# A nanobody against a Bacillaceae tRNA methyltransferase

The surface this nanobody covers on a Bacillaceae tRNA methyltransferase is helical: a hydrophobic patch rich in leucine and isoleucine, accompanied by tyrosines, lysines and glutamines. Every structure and outcome here is computed, with no experimental confirmation.

Target sequence: MNLIKQIVNKKLNHISTKELLKYSKDYEVPITTEQADQIVLLMKGKNINIYDNGERLELLKKIAKVTSPTTAQQVNTLFQQLLK

Starting nanobody: QVQLVESGGGLVQAGGSLRLSCAASGLTSDNFLIAWFRRAPGKEREFVAAIRWRGGDIYYADSVKGRFTISRDHAKNTVSLQMNSLRPEDTAVYYCAAIEFKSDFLLSLRNPKIYWGQGTRVTVSA

Predicted complex (target, then binder):
Amino acid sequence: MNLIKQIVNKKLNHISTKELLKYSKDYEVPITTEQADQIVLLMKGKNINIYDNGERLELLKKIAKVTSPTTAQQVNTLFQQLLK
Amino acid sequence: QVQLVESGGGLVQAGGSLRLSCAASGLTSDNFLIAWFRRAPGKEREFVAAIRWRGGDIYYADSVKGRFTISRDHAKNTVSLQMNSLRPEDTAVYYCAAIEFKSDFLLSLRNPKIYWGQGTRVTVSA
């Protein structure tokens, strides 16, 4: 079924800084408000498909630059749970 | 208790139009998505269109984009599917579904609770 994939992608592509900070706390992936603003700029309106390996990896590289390699690895673990 | 009743199915010629309706009751949370699925003879149920009950997010299968329009009416507690430019391959039993997510928590989106209607038959003749 393709519906859940569309819902996840749409949620990520329309994410606000407030929502991202909420997810950061809920998933225990600590980020600052400034980092959240940077991640939103990487994602909002970009039509990213996290189910595409190349698009997902490019995003993770950009997230690592604005946060840390450790934070990007934590985000990747979350993405892997969504891919299952 | 969630209850879904579909109506509006029938026989229509290719190129024609049909409007399905789903009367929904018992939607007690803000985390419902109302969707149409269809099952053609000998095939598995496939996604057609969905709309958030609260909010405005709309989703379509690629095969129906531009031909089908989903909408909701809170006053009537209904979700409608306007089906235009119908083709014989649209022939199926169409099911309304209520999809309840436990929370906005991202991983919760993978495991919704799904309530199904009984279906309404649509036949598109050549």

Numbering is sequential along each chain, with no antibody scheme applied. Initially, the binder's CDR2 loop covers target Leu3, Gln6, Ile7 and Lys10, while CDR3 reaches from target Ile4 across to Tyr27 and Leu82. Each variant is compared with the baseline, the best design so far.

1. Against the starting design, the variant with p.Leu33His in CDR1 and p.Leu107Phe in CDR3 is predicted to win on affinity. His33 keeps target Ile7 but releases Leu3. Phe107 loses a backbone hydrogen bond to target Tyr27, yet still lies against it and also reaches Leu78. The larger ring may fill this hydrophobic area better, though neither replacement is tested alone. Both carry forward.

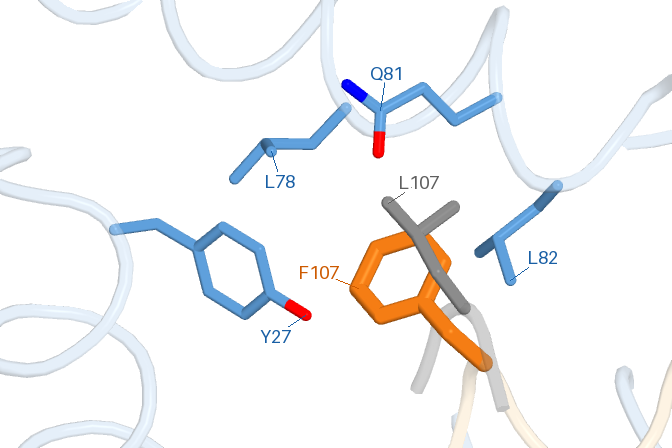
The p.Leu107Phe replacement, old side chain in gray and new in orange, with target Tyr27, Leu78, Gln81 and Leu82 in blue. Dashes in these pictures mark polar contacts in a single prediction; the description keeps to bonds found in a majority of the models.

2. If p.Phe105Asp and p.Lys113Glu are engineered into CDR3, the target is expected to find an essentially unchanged partner. Asp105 keeps target Tyr23 and exchanges contact with Tyr27 for a salt bridge to Lys22, perhaps an even trade. Binder position 113 has no lasting contact with either charge. The baseline stays.

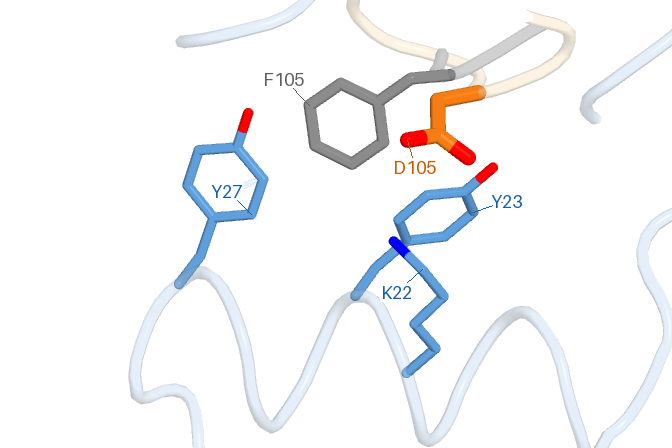
The p.Phe105Asp replacement with target Lys22, Tyr23 and Tyr27.

3. For p.Ala50Ile in CDR2 and p.Leu106Phe in CDR3, the model expects binding to fall sharply. In the baseline, Ala50 meets target Leu3, and Leu106 nestles among target Lys11, Tyr23 and Leu82. The variant cannot be placed reliably, so crowding by the larger side chains is only a guess.

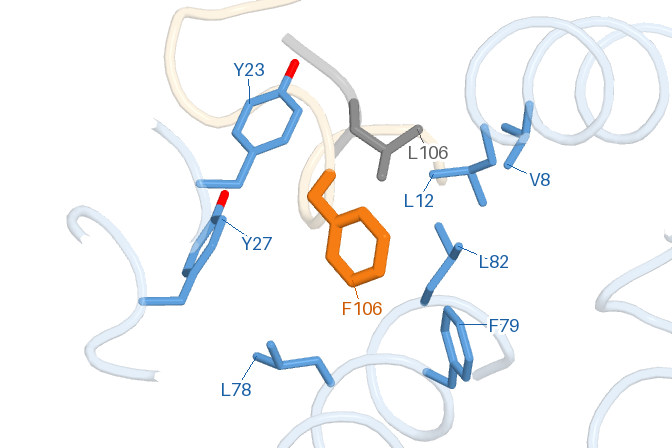
The p.Leu106Phe replacement with target residues including Val8, Leu12, Tyr23 and Leu82.

4. Against the baseline, the CDR3 variant with p.Asp104Glu and p.Leu106Tyr loses on predicted affinity. Position 104 remains peripheral. Tyr106 adds target Leu12 to its neighbours but gives up the backbone hydrogen bond to Tyr23, suggesting that a bulky ring displaces the loop.

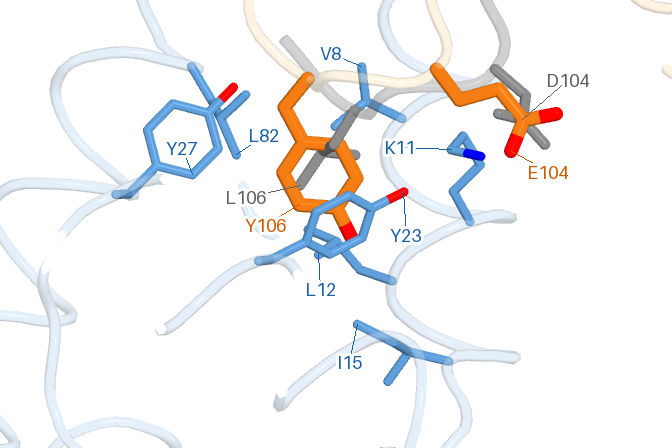
The p.Leu106Tyr and p.Asp104Glu replacements with target Lys11, Leu12, Tyr23 and Leu82.

5. With p.Ile58Thr in CDR2 and p.Asp104Arg in CDR3, the nanobody is modelled as a looser partner. Thr58 gains a backbone hydrogen bond to target Lys10, while Arg104, like the aspartate, only grazes target Lys11 and Tyr23. Positive charge near a lysine may be unfavorable, but the contacts themselves do not explain the loss.

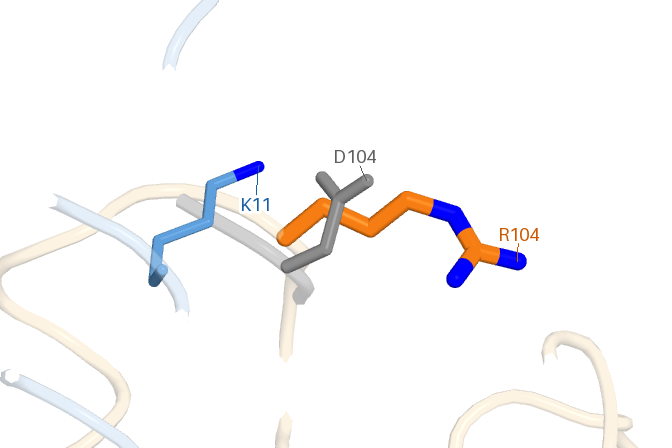
The p.Asp104Arg replacement with target Lys11.

6. For p.Phe101Asn and p.Leu109Arg in CDR3, binding is expected to drop steeply. Baseline Phe101 covers target Ile4 and Ile7, and Leu109 covers target Ile7, Val8 and Lys11. No dependable complex emerges for the variant, plausibly because an amide and a charged group make poor partners for this oily helix face.

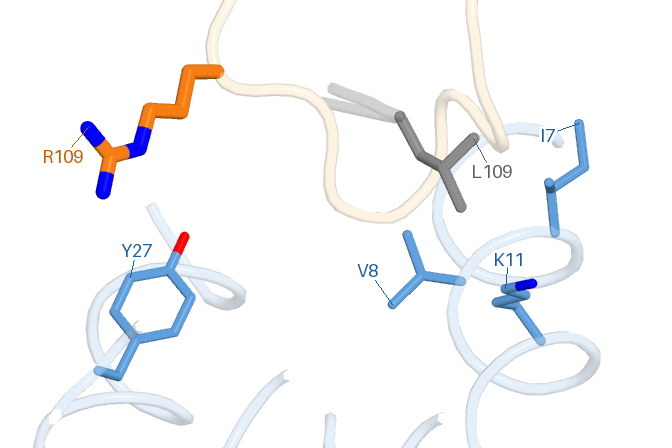
The p.Leu109Arg replacement, laid onto the earlier design's pose, with target Ile7, Val8, Lys11 and Tyr27.

7. The CDR3 variant with p.Asp104Leu and p.Arg110Ser loses to the baseline on computed affinity. Leu104 gains a backbone hydrogen bond to target Lys11. However, Arg110 lies along target Gln81 and Leu82 and hydrogen bonds to the Gln81 backbone, and the short serine does neither, which may outweigh the gain.

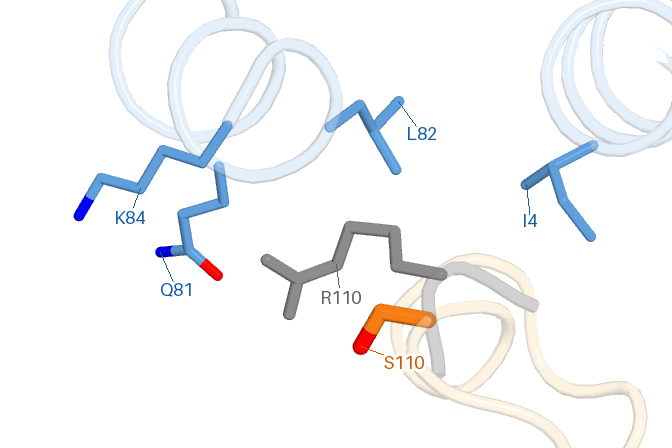
The p.Arg110Ser replacement with target Ile4, Gln81, Leu82 and Lys84.

8. If p.Leu106Ile and p.Arg110Val go into CDR3, the target is predicted to find about as tight a partner. Ile106 preserves the backbone bond to target Tyr23 and adds Val8 and Leu12. Val110 loses target Gln81 but retains Leu82. Extra hydrophobic contact may offset the arginine's lost bond, and the baseline stands.

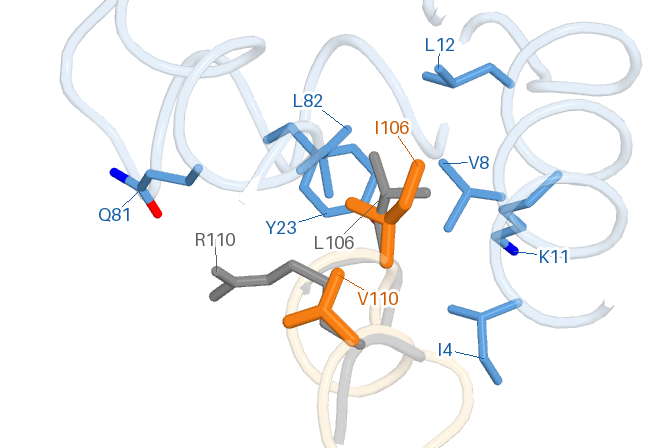
The p.Leu106Ile and p.Arg110Val replacements with target Val8, Leu12, Tyr23, Gln81 and Leu82.

9. For p.Phe105Ile and p.Arg110Gly in CDR3, the model expects binding to fall. Position 105 leaves target Tyr23 and Tyr27 for Lys11, which binder Leu106 stops touching. Gly110 has no side chain to reach target Gln81 or Leu82. Either change could be responsible.

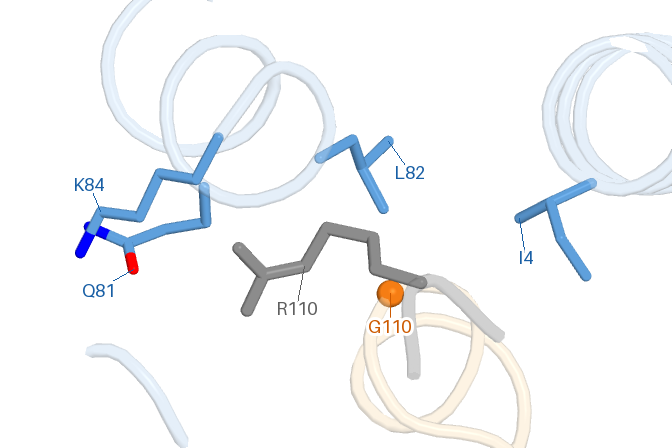
The p.Arg110Gly replacement with target Ile4, Gln81, Leu82 and Lys84.

10. Against the baseline, pairing p.His33Phe in CDR1 with p.Arg110Gly loses on predicted affinity. Phe33 touches target Ile7 just as histidine does, while glycine again abandons target Gln81 and Leu82. That looks the likelier cost, even though binder Leu106 picks up target Val8.

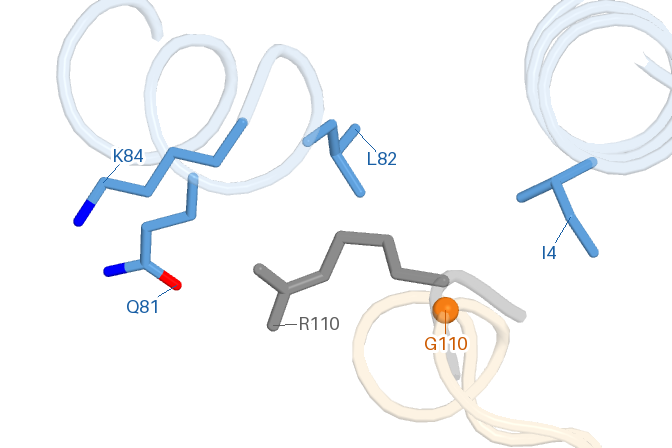
This variant's p.Arg110Gly replacement with target Ile4, Gln81, Leu82 and Lys84.

11. With p.Leu106Gln and p.Arg110Thr in CDR3, the target is expected to find a far looser partner. Both original residues contact target Leu82, and Leu106 also bonds through the backbone to target Tyr23. The new arrangement is too uncertain to read, but burying a polar amide in leucine's place is probably costly.

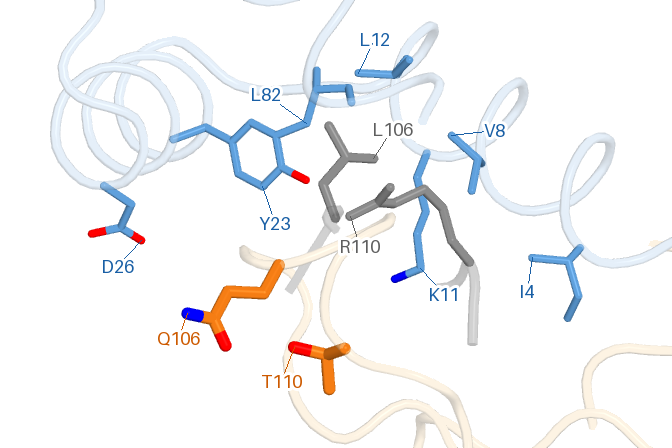
The p.Leu106Gln and p.Arg110Thr replacements with target Val8, Lys11, Leu12, Tyr23 and Leu82.

12. For p.Phe105Asp and p.Ser108Arg in CDR3, the model expects binding to rise greatly. Asp105 stays against target Tyr23 and Tyr27 and adds a hydrogen bond to the latter, which Arg108 brushes where serine had no lasting contact. Binder Asp104 gains a backbone bond to target Lys11, Phe107 trades target Gln81 for Tyr23, and Leu109 loses target Ile7 and Val8. Since Asp105 only ties in variant 2, the pair may act together to reseat the loop. Both join the baseline.

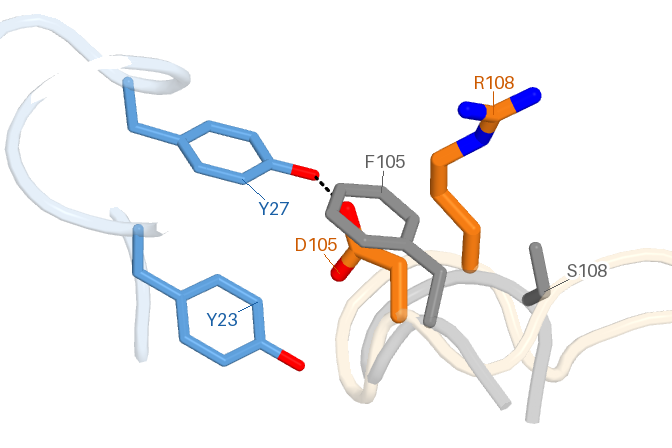
The p.Phe105Asp and p.Ser108Arg replacements with target Tyr23 and Tyr27.

13. Against the new baseline, the CDR3 variant with p.Leu106Val and p.Arg108Ile is predicted to lose on affinity. Val106 keeps leucine's contacts and adds target Val8 and Leu12, but Ile108 leaves target Tyr27, and binder Asp104 loses its bond to target Lys11. Touching more residues does not guarantee a better fit.

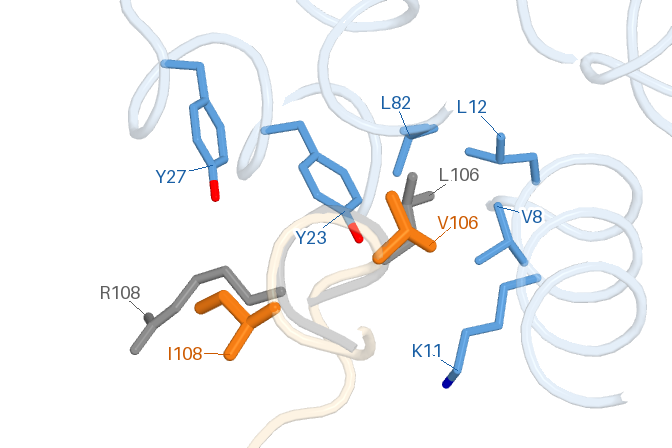
The p.Leu106Val and p.Arg108Ile replacements with target Val8, Lys11, Leu12, Tyr23 and Tyr27.

14. If p.Asp105Thr and p.Leu109Pro are built into CDR3, the modelled partnership becomes far looser. Both positions disengage, and the loop's backbone bonds to target Lys11 and Tyr23 disappear. Proline restricts backbone geometry, so it may distort this whole stretch.

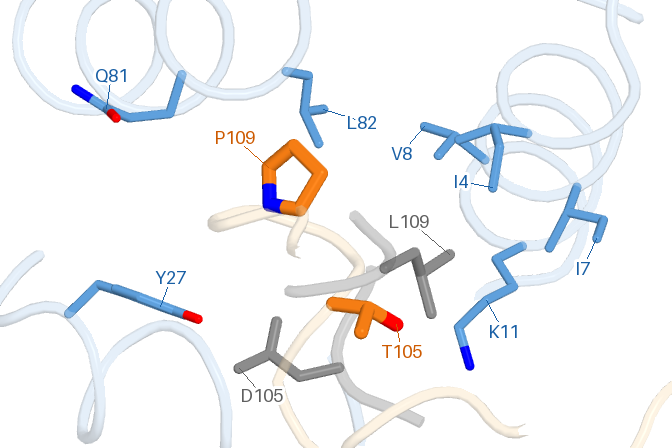
The p.Leu109Pro and p.Asp105Thr replacements with target Ile7, Val8, Lys11 and Tyr27.

15. For p.Ile58Leu in CDR2 and p.Leu109Thr in CDR3, predicted binding falls sharply. Leu58 gains a backbone bond to target Lys10, but Thr109 leaves target Lys11 and merely skims Ile4 and Val8. Threonine may be too short and polar to stand in for leucine.

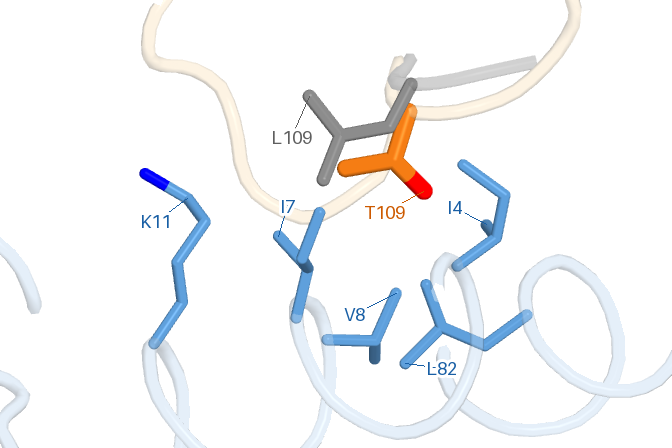
The p.Leu109Thr replacement with target Ile4, Ile7, Val8, Lys11 and Leu82.

16. Against the baseline, the variant with p.Ala35Asn in CDR1 and p.Tyr59Asn in CDR2 loses heavily on computed affinity. Asn35 gains only a glancing touch on target Leu3. Tyr59 spans target Leu3, Gln6, Ile7 and Lys10, whereas asparagine misses Ile7 and Lys10. Losing the broad ring probably outweighs a new salt bridge between binder Asp104 and target Lys11.

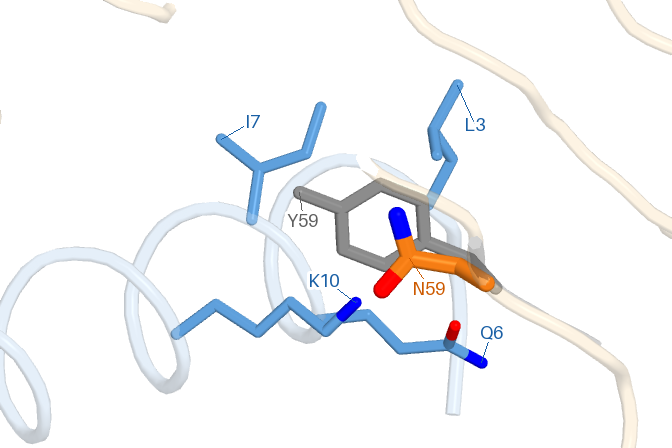
The p.Tyr59Asn replacement with target Leu3, Gln6, Ile7 and Lys10.

17. With p.His33Phe in CDR1 and p.Arg108Asp in CDR3, the target is expected to find a roughly unchanged partner. Phe33 keeps target Ile7, and Asp108 makes no lasting contact. Hydrogen bonds to target Gln6 and Tyr27 vanish, perhaps balanced by salt bridges from binder Asp57 and Asp105 to target Lys10 and Lys22, respectively. The baseline is kept.

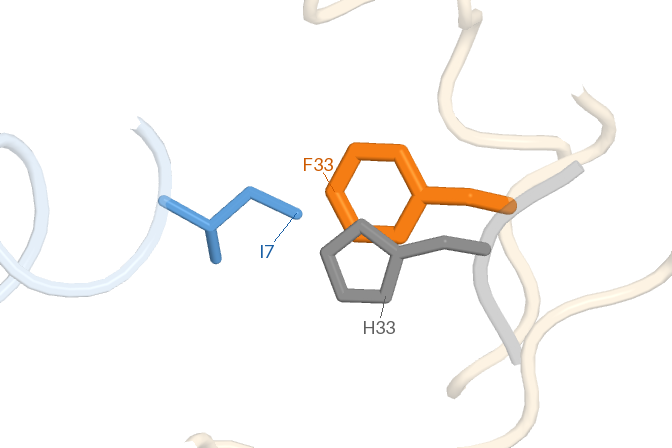
The p.His33Phe replacement with target Ile7.

18. For p.Leu106Asp and p.Phe107Thr in CDR3, the model expects binding to plunge. Asp106 loses all of leucine's contacts, Thr107 lets go of target Leu78 and Leu82, and the nanobody shifts position. A carboxylate is expensive to remove from water, which may help drive the loop off the hydrophobic patch.

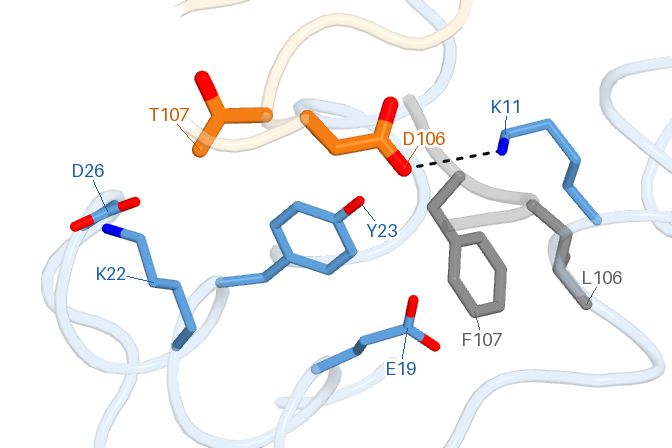
The p.Phe107Thr and p.Leu106Asp replacements, with the old binder laid onto the new pose, beside target Lys11, Lys22, Tyr23 and Asp26.

19. Against the baseline, the variant with p.Ile58Trp in CDR2 and p.Leu109Phe in CDR3 loses by a wide margin on predicted affinity. Trp58 gains a backbone bond to target Lys10, and Phe109 keeps target Lys11 while adding Ile7. These contacts do not explain the result, though the extra bulk may strain the fit.

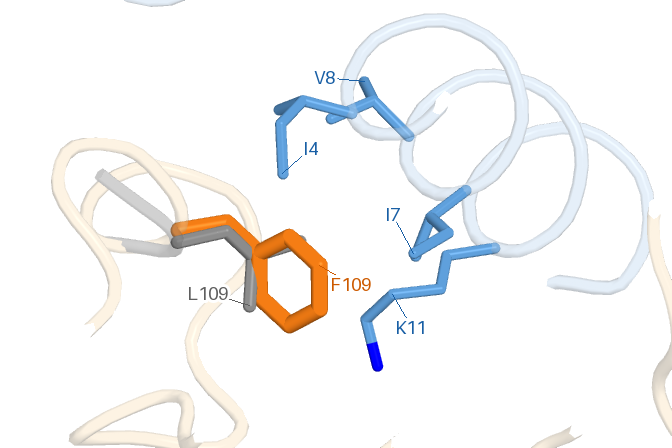
The p.Leu109Phe replacement with target Ile4, Ile7, Val8 and Lys11.

The best design is variant 12, carrying p.Leu33His, p.Phe105Asp, p.Leu107Phe and p.Ser108Arg. It is predicted to bind far better than the start, with moderate confidence in the modelled interface.

Final nanobody: QVQLVESGGGLVQAGGSLRLSCAASGLTSDNFHIAWFRRAPGKEREFVAAIRWRGGDIYYADSVKGRFTISRDHAKNTVSLQMNSLRPEDTAVYYCAAIEFKSDDLFRLRNPKIYWGQGTRVTVSA

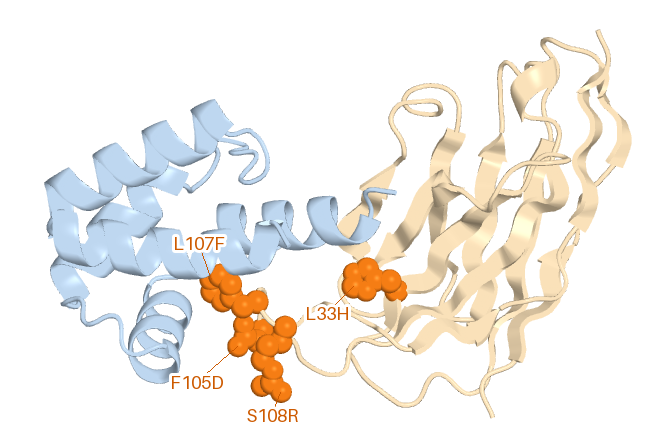
The final complex, with the target pale blue, the binder pale orange and side chains that differ from the start as orange spheres.

The predictions favor a binder with a well-fitted hydrophobic centre in CDR3. Position 106 suits leucine, or possibly isoleucine, against target Lys11, Tyr23 and Leu82, with the backbone bond to Tyr23 intact. Phenylalanine at 107 reaches target Tyr27, Leu78 and Leu82, and leucine is preferred at 109, where every variant with another residue fares far worse. The rings of binder Tyr59 and Phe101 are worth keeping over the helix around target Ile7.

Around that centre, the predictions favor Asp105 bonded to target Tyr27 and paired with Arg108, although the tie with Asp108 suggests positive charge is not essential. Binder position 33 appears to accept histidine or phenylalanine. Serine and glycine at 110 accompany losses, though Arg110 is not among the final design's steady contacts. The main things to avoid are polar or aromatic residues at 106, departures from leucine at 109, and small polar residues in place of the rings at 59, 101 and 107. Because the replacements come in pairs, each of these preferences remains an inference.